# Mutating a nanobody against PA3611

The target was a PA3611 family quorum-sensing-regulated virulence factor from Pseudomonadaceae.

Target sequence: MHRWLLMLAPALVAAPLQAQSLKDFELRQTLEQVARQSSEGTPRAINENLLDRGYTVEGDELINHIDVQPRHAAKMRDNPALVREQLTRSVCSNQSYRQLLARGATLRYDFKEYESNRPITSERFETADCTGE

Starting nanobody, numbered sequentially rather than by an antibody scheme: EVQLLESGGGEVQPGGSLRLSCAASGFTFGDYYMHWYRQAPGKQREWVSTIDDDGDTYYAESVKGRFTISRDNAKNTLYLQMSSLRAEDTAVYYCARRHGMYSPGDVWGQGTLVTVKP

Structure prediction before any mutation:
Amino acid sequence: MHRWLLMLAPALVAAPLQAQSLKDFELRQTLEQVARQSSEGTPRAINENLLDRGYTVEGDELINHIDVQPRHAAKMRDNPALVREQLTRSVCSNQSYRQLLARGATLRYDFKEYESNRPITSERFETADCTGE
Amino acid sequence: EVQLLESGGGEVQPGGSLRLSCAASGFTFGDYYMHWYRQAPGKQREWVSTIDDDGDTYYAESVKGRFTISRDNAKNTLYLQMSSLRAEDTAVYYCARRHGMYSPGDVWGQGTLVTVKP
């Protein structure tokens, strides 16, 4: 009687890990598609001071790269809370972004100064950042 | 559903005028920065003008003094008054929504064609 051979604890542990791994893989594939589609037509001016360079994916992060004219970069450095506030409203009002965040993605905005590539700010959003919406 | 619908495009002679409208629905219009963009044949879409939620206005250098952006929050409508039109203003004009100045537009209209005939 091999009752000890019926204790297949690895199967229970492996099943949750396999499901998590499949969800992570599917999310990354979705993010790569979104990045490719959202990058079409870039570089594109947001306004006279901001240039949308397109999107990339790093792990579970979808990253929008934005170049900033030097004269405006100082204003952003002086008031980063305003930058984050405006981005929060933009992200949390976008249903597609909210769905990605709910699946465990991070949406990231990287602002860099034009030509010098000096970092200005990097803002990250997760599903918890859109509570109350 | 969030929607933006442009209208008012057409053919005009150089030096002529047009007024574009963008009807918005499905969101609290007054809370958003609203924008006009344009795309000429074979070119990238470019920013034209912005009006913020306080009514302050911003313009691309190429249209300053000729175009006027405005909004009527009671009618959920964005406008672009175009004057002194030139051949290089020929494009499909798009209205766009976003919060603030720091992100790309997240909702776009279908576009309305403006043709300035030489």

All structures and binding outcomes here were computed, and none was measured experimentally.

## 1. H99Q

There was reason to expect that H99Q made binding stronger, and it was kept. In CDR3, His99 had rested against target Arg89 and Ser90 and hydrogen-bonded to Arg89. Gln99 retained both neighbors but traded that bond for a backbone hydrogen bond to Ser90. Framework Ala60 and Glu61 also picked up target Glu48. The more flexible glutamine may have fitted this target helix better.

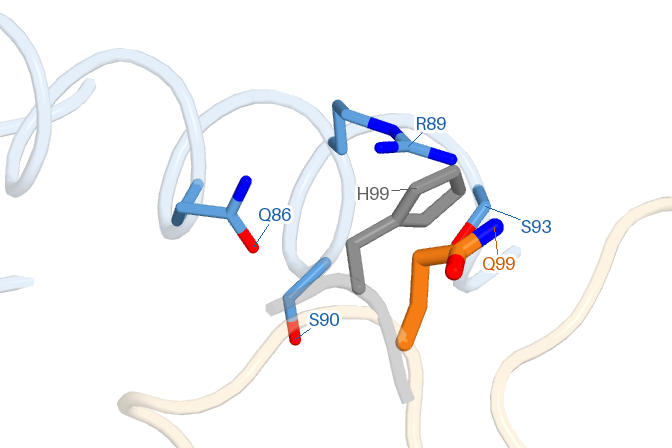
H99Q beside target Arg89 and Ser90, with the old side chain gray, the new one orange and target residues blue. Dashes in these pictures mark polar contacts in a single prediction; the text goes by what most predictions agree on, which may be fewer bonds.

## 2. P104K

After P104K, predicted affinity was far lower than for the best design so far. Pro104 in CDR3 had sat against target Ile46, Asp52 and Asn64, whereas the lysine variant could not be placed reliably. Losing the compact, rigid ring plausibly disturbed the loop. Proline stayed.

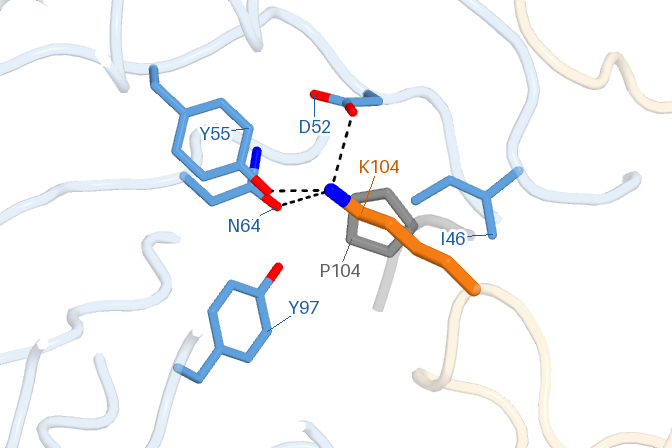
P104K with target Ile46, Asp52, Tyr55 and Asn64.

## 3. M101E

The M101E variant probably bound worse, going by the prediction, and was dropped. Met101 in CDR3 had used its backbone to hydrogen-bond to target Gln86. Glutamate gave no dependable binding geometry, so a penalty for negative charge here was only a guess.

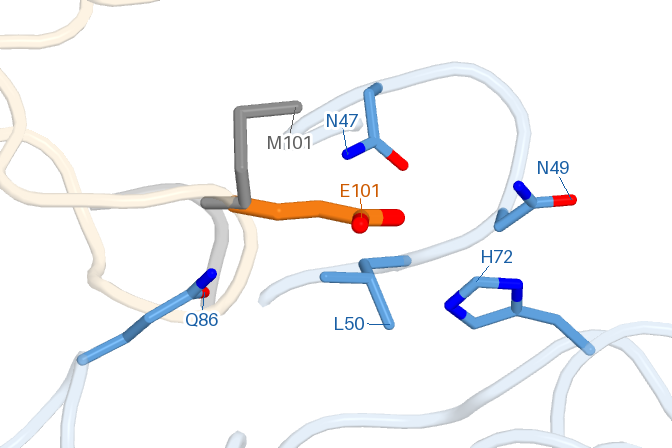
M101E among target Asn47, Asn49, Leu50, His72 and Gln86.

## 4. Y102F

When Y102F was applied, computed binding went down sharply, so tyrosine remained. Tyr102 in CDR3 had nestled among target Leu50, Met76, Val83, Gln86, Leu87 and Phe111 and hydrogen-bonded to His72. That largely hydrophobic pocket seemed suited to an aromatic ring with a polar tip. Phenylalanine lacked only the hydroxyl, yet no trustworthy complex emerged.

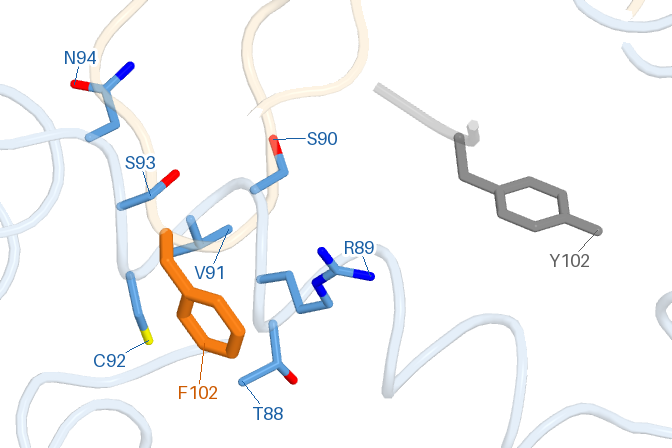
The Y102F variant laid onto the earlier design's pose, with target residues Thr88 through Asn94.

## 5. M101H

It seemed that M101H, placed in the best design so far, was favorable to predicted binding, and it was carried forward. His101 kept the backbone hydrogen bond to target Gln86 and added one to Asn47. Since both used the binder's main chain, histidine may have helped by adjusting how the loop lay.

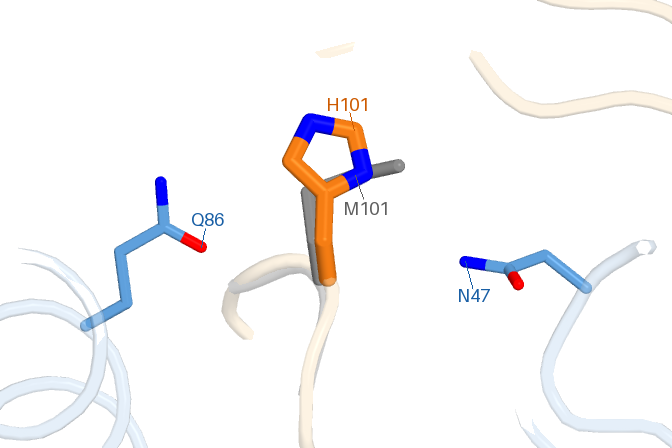
M101H with target Asn47 and Gln86.

## 6. R98A+Q99H

Consider R98A+Q99H: relative to the best design so far, modelled affinity was lowered, and neither mutation was kept. Arg98 in CDR3 had lain against target Ile46 and hydrogen-bonded to its backbone, while Ala98 made no lasting contact. His99 still touched target Arg89 and Ser90. Elsewhere, binder Pro104 lost target Asp52 and Asn64, and binder Trp108 lost target Arg44. Either mutation could have contributed.

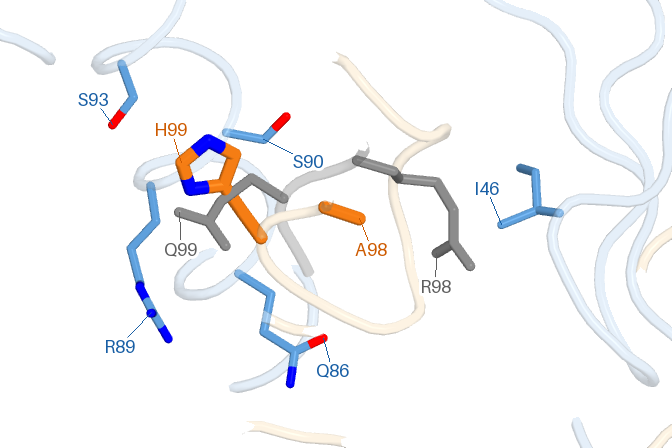
R98A+Q99H with target Ile46, Arg89 and Ser90.

## 7. Y58S+G105P

There were grounds to expect stronger binding from Y58S+G105P, and both mutations were adopted. In CDR2, Tyr58 had made no stable contact, and Ser58 only grazed target Glu48. Neither glycine nor proline at CDR3 position 105 steadily engaged the target.

The larger shifts were elsewhere. Framework Tyr37 gained contact with target Arg44 and a hydrogen bond to the Ala45 backbone, while framework Trp47 also reached Ala45. Binder Asp53 lost its salt bridge to target Arg89, and binder Glu61 lost both a backbone hydrogen bond and a like-charge encounter with target Glu48. A stiffer loop or reduced repulsion might have helped, but neither mutation was tested alone.

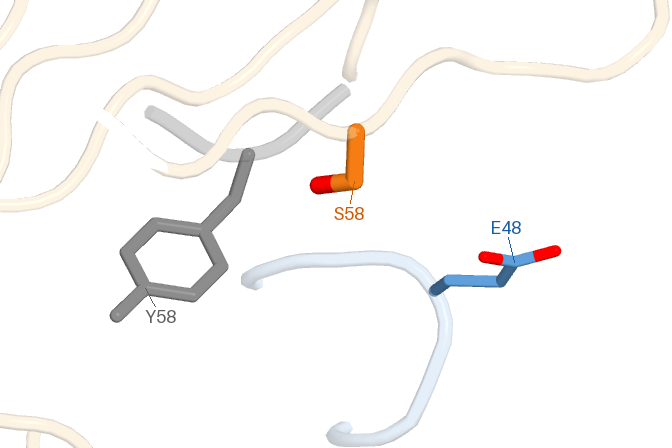
Y58S beside target Glu48.

## 8. Q99H

After Q99H alone, computed affinity was lower, so Gln99 stayed. Histidine still touched target Ser90 but lost the backbone hydrogen bond to it, along with the Arg89 contact. This agreed with the first variant in suggesting that glutamine fitted the helix better.

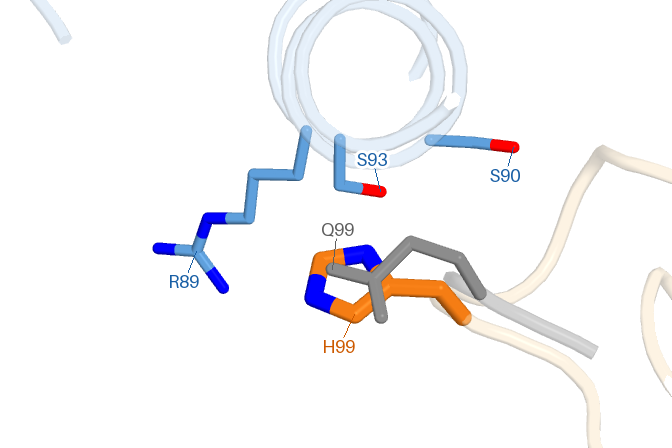
Q99H with target Arg89, Ser90 and Ser93.

## 9. D106Y

The D106Y variant was predicted to bind much worse and was discarded. Asp106 in CDR3 had only brushed target Asn94, whereas Tyr106 leaned on it and hydrogen-bonded to target Ser93. These added contacts did not explain the loss. Perhaps aspartate supported the loop's own shape.

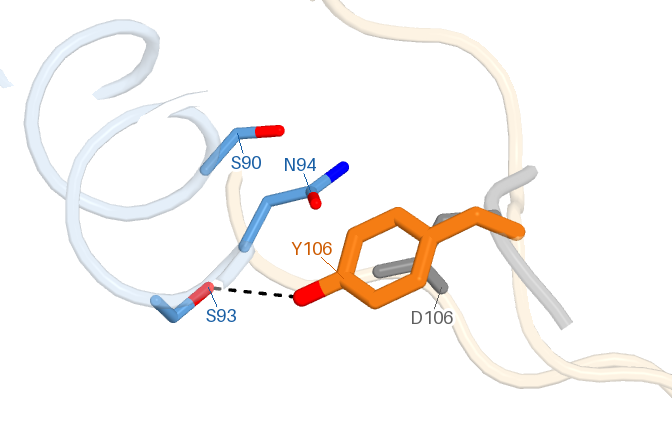
D106Y with target Ser90, Ser93 and Asn94.

## 10. P104K

When P104K was applied to the updated binder, predicted binding went down, and proline was retained. Lys104 kept contact with target Ile46, lost Asn64, formed a salt bridge with Asp52, and both touched and hydrogen-bonded to Tyr55. Binder Gln99 and His101 gained hydrogen bonds to target Ser93 and Asn47, respectively.

However, binder Tyr37 let go of target Arg44 and Ala45, and Gln99 lost its backbone bond to target Ser90. The new polar contacts apparently did not repay the loss of proline's shape.

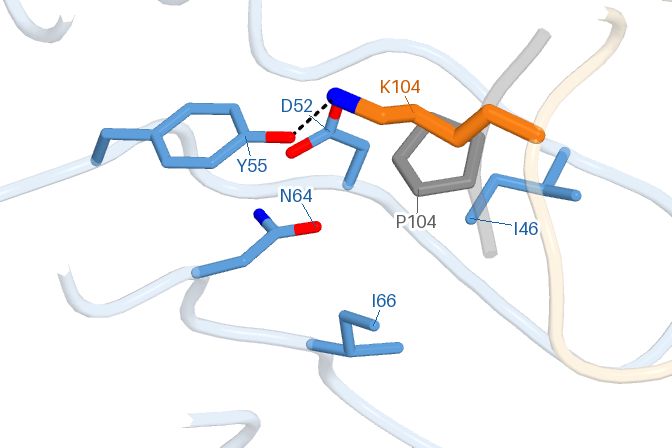
P104K among target Ile46, Asp52, Tyr55, Asn64 and Ile66.

## 11. Q99H+P104K

Placed in the best design so far, Q99H+P104K seemed unfavorable to modelled binding and was set aside. His99 stayed against target Arg89 and Ser90 and hydrogen-bonded to Ser93, while Lys104 again engaged target Ile46, Asp52 and Tyr55. Binder Tyr37 lost the same contacts as before, and binder Ser103 lost its hydrogen bond to target Ser90. Each mutation had been unfavorable alone, and pairing them brought no rescue.

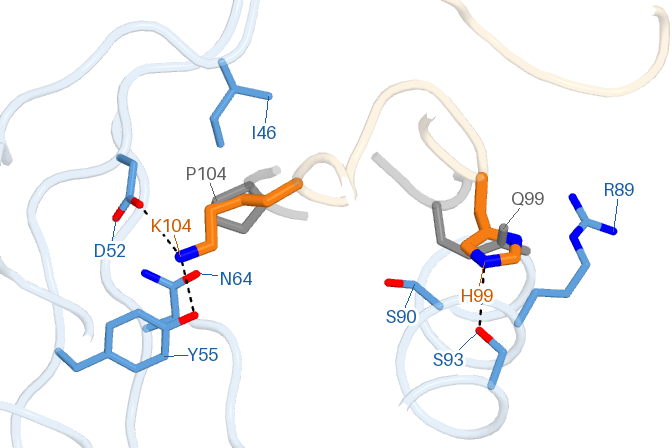
Q99H+P104K with target Asp52, Tyr55, Arg89, Ser90 and Ser93.

## 12. R98W

Take R98W: against the best design so far, predicted affinity was lowered, so arginine stayed. Trp98 preserved the contact with target Ile46 and added Asn47, and binder His35 gained a hydrogen bond to the Ile46 backbone. Meanwhile, binder Gln99 lost its backbone bond to target Ser90. The bulky indole may have nudged its neighbor out of position.

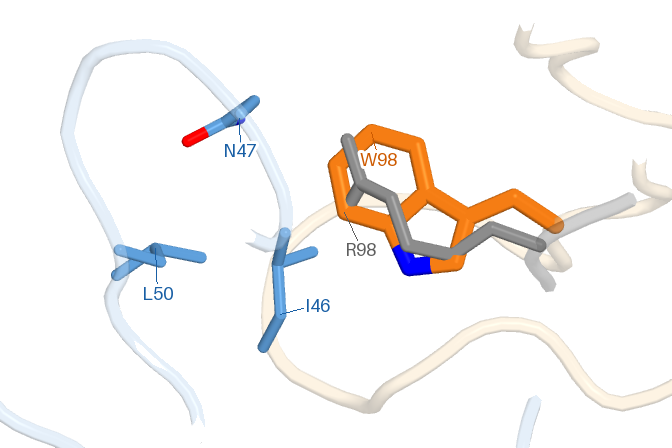
R98W with target Ile46, Asn47 and Leu50.

## 13. Q99H+S103A+P104K

There was reason to expect that Q99H+S103A+P104K made binding weaker, and the combination was dropped. Ser103 in CDR3 had hydrogen-bonded to target Ser90, whereas Ala103 only skimmed Ile46, Gln86, Leu87 and Ser90. His99 and Lys104 made the same contacts as in variant 11. Binder His101 gained hydrogen bonds to target Asn47 and Asn49, but binder Tyr37 again lost target Arg44 and Ala45. Alanine's own effect could not be separated here.

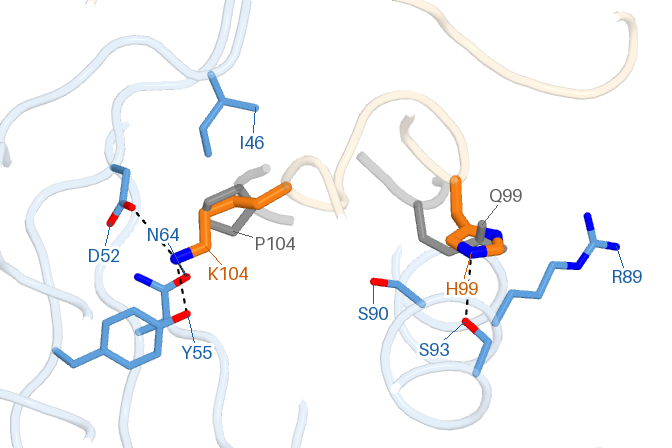
Q99H and P104K with target Ile46, Asp52, Tyr55, Arg89 and Ser93.

## 14. S103A

After S103A alone, predicted affinity was higher, and the mutation was kept. Ala103 gave up serine's hydrogen bond to target Ser90 and settled against target Tyr109. Binder Gln99 gained a hydrogen bond to target Arg89, while binder Tyr102 lost its bond to target His72. A small nonpolar group apparently suited this spot, which suggested that the other mutations had caused the previous variant's decline.

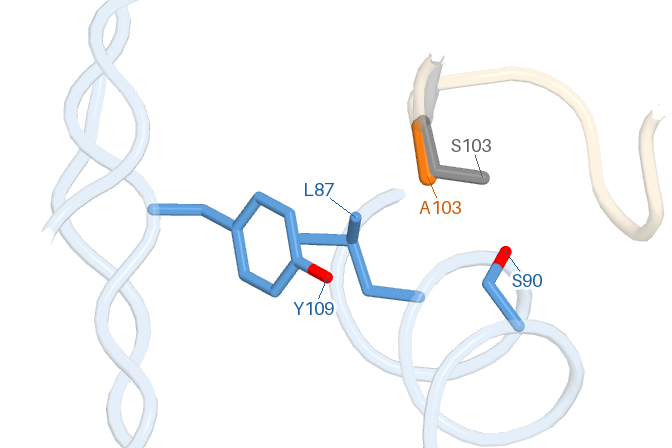
S103A with target Leu87, Ser90 and Tyr109.

## 15. Y102I

The Y102I variant probably bound far worse, according to the prediction, and was rejected. Even without its hydrogen bond, Tyr102 had occupied the target pocket of Leu50, Met76, Val83, Gln86, Leu87 and Phe111. With isoleucine, no convincing bound arrangement was found. Together with Y102F, this implied that hydrophobicity alone was insufficient, and that tyrosine's full shape and polarity mattered.

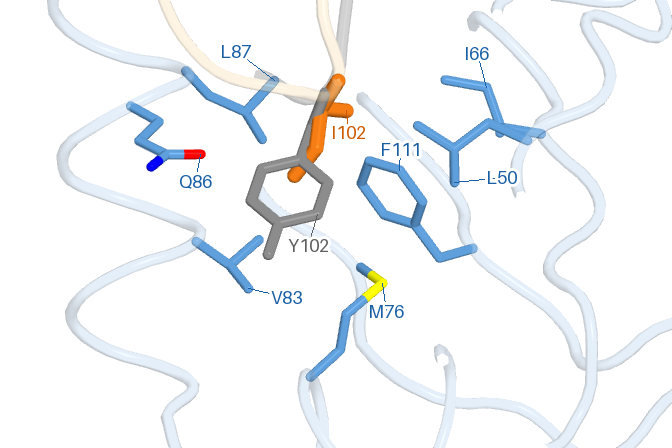
Y102I among target Leu50, Met76, Val83, Leu87 and Phe111.

## 16. H35M+T50Y+H101Y

When H35M+T50Y+H101Y was applied, computed binding went up, and all three were kept. Met35 in CDR1, like histidine before it, hardly reached target Ile46. In CDR2, Thr50 had grazed target Ile46 and Asn47, whereas Tyr50 rested against Asn47.

His101 had by now been contacting only target Gln86. Tyr101 kept that backbone bond, added another to Asn47, made side-chain hydrogen bonds to Asn47 and Asn49, and lay against Asn47, Leu50 and His72. Binder Tyr102 regained its bond to target His72. Hydrogen bonds were lost from binder Tyr37 to target Ile46, and from binder Gln99 to target Arg89 and Ser90. Fuller coverage around Asn47 plausibly outweighed these losses, though no single mutation could be credited.

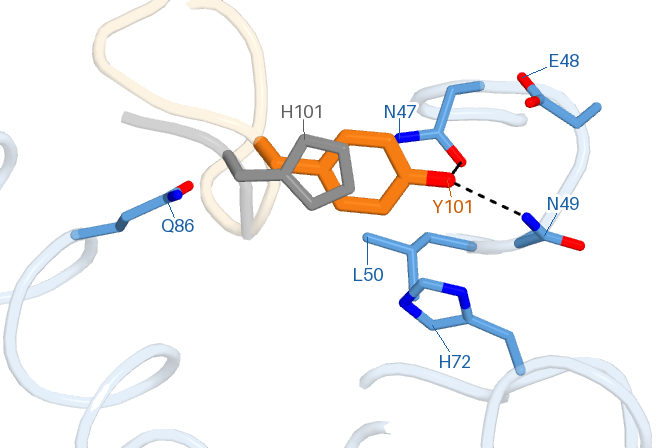
H101Y with target Asn47, Asn49, Leu50, His72 and Gln86.

## The best design and what the predictions favored

Variant 16 was the best overall, with far better predicted binding than the start and a confidently modelled interface. It carried H35M+T50Y+Y58S+H99Q+M101Y+S103A+G105P.

Final sequence: EVQLLESGGGEVQPGGSLRLSCAASGFTFGDYYMMWYRQAPGKQREWVSYIDDDGDTSYAESVKGRFTISRDNAKNTLYLQMSSLRAEDTAVYYCARRQGYYAPPDVWGQGTLVTVKP

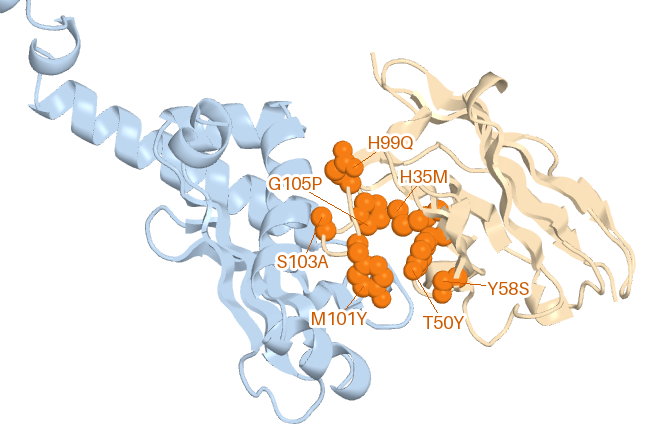
The whole final complex, with the target pale blue, the binder pale orange and side chains that differ from the start as orange spheres.

The predictions favored a CDR3 anchored by Tyr102 in the target's hydrophobic pocket. Around it, they preferred a long, slender Arg98 along target Ile46, a flexible Gln99 against target Arg89 and Ser90, a small Ala103, and a rigid Pro104 against target Ile46 and Asp52. Binder position 101 did well with a polar aromatic residue, either histidine or, alongside other mutations, tyrosine.

Outside CDR3, the favored design covered the target stretch from Arg44 to Glu48 with aromatic Tyr37, Trp47, Tyr50 and Trp108. Binder Arg45 joined them, and binder Ser58 hydrogen-bonded to target Glu48.

The predictions argued most strongly against phenylalanine or isoleucine at binder position 102 and tyrosine at 106. They also disfavored lysine at 104, glutamate at 101, histidine at 99 and tryptophan at 98. An added salt bridge or hydrogen bond was a poor guide on its own, especially when established contacts slipped elsewhere.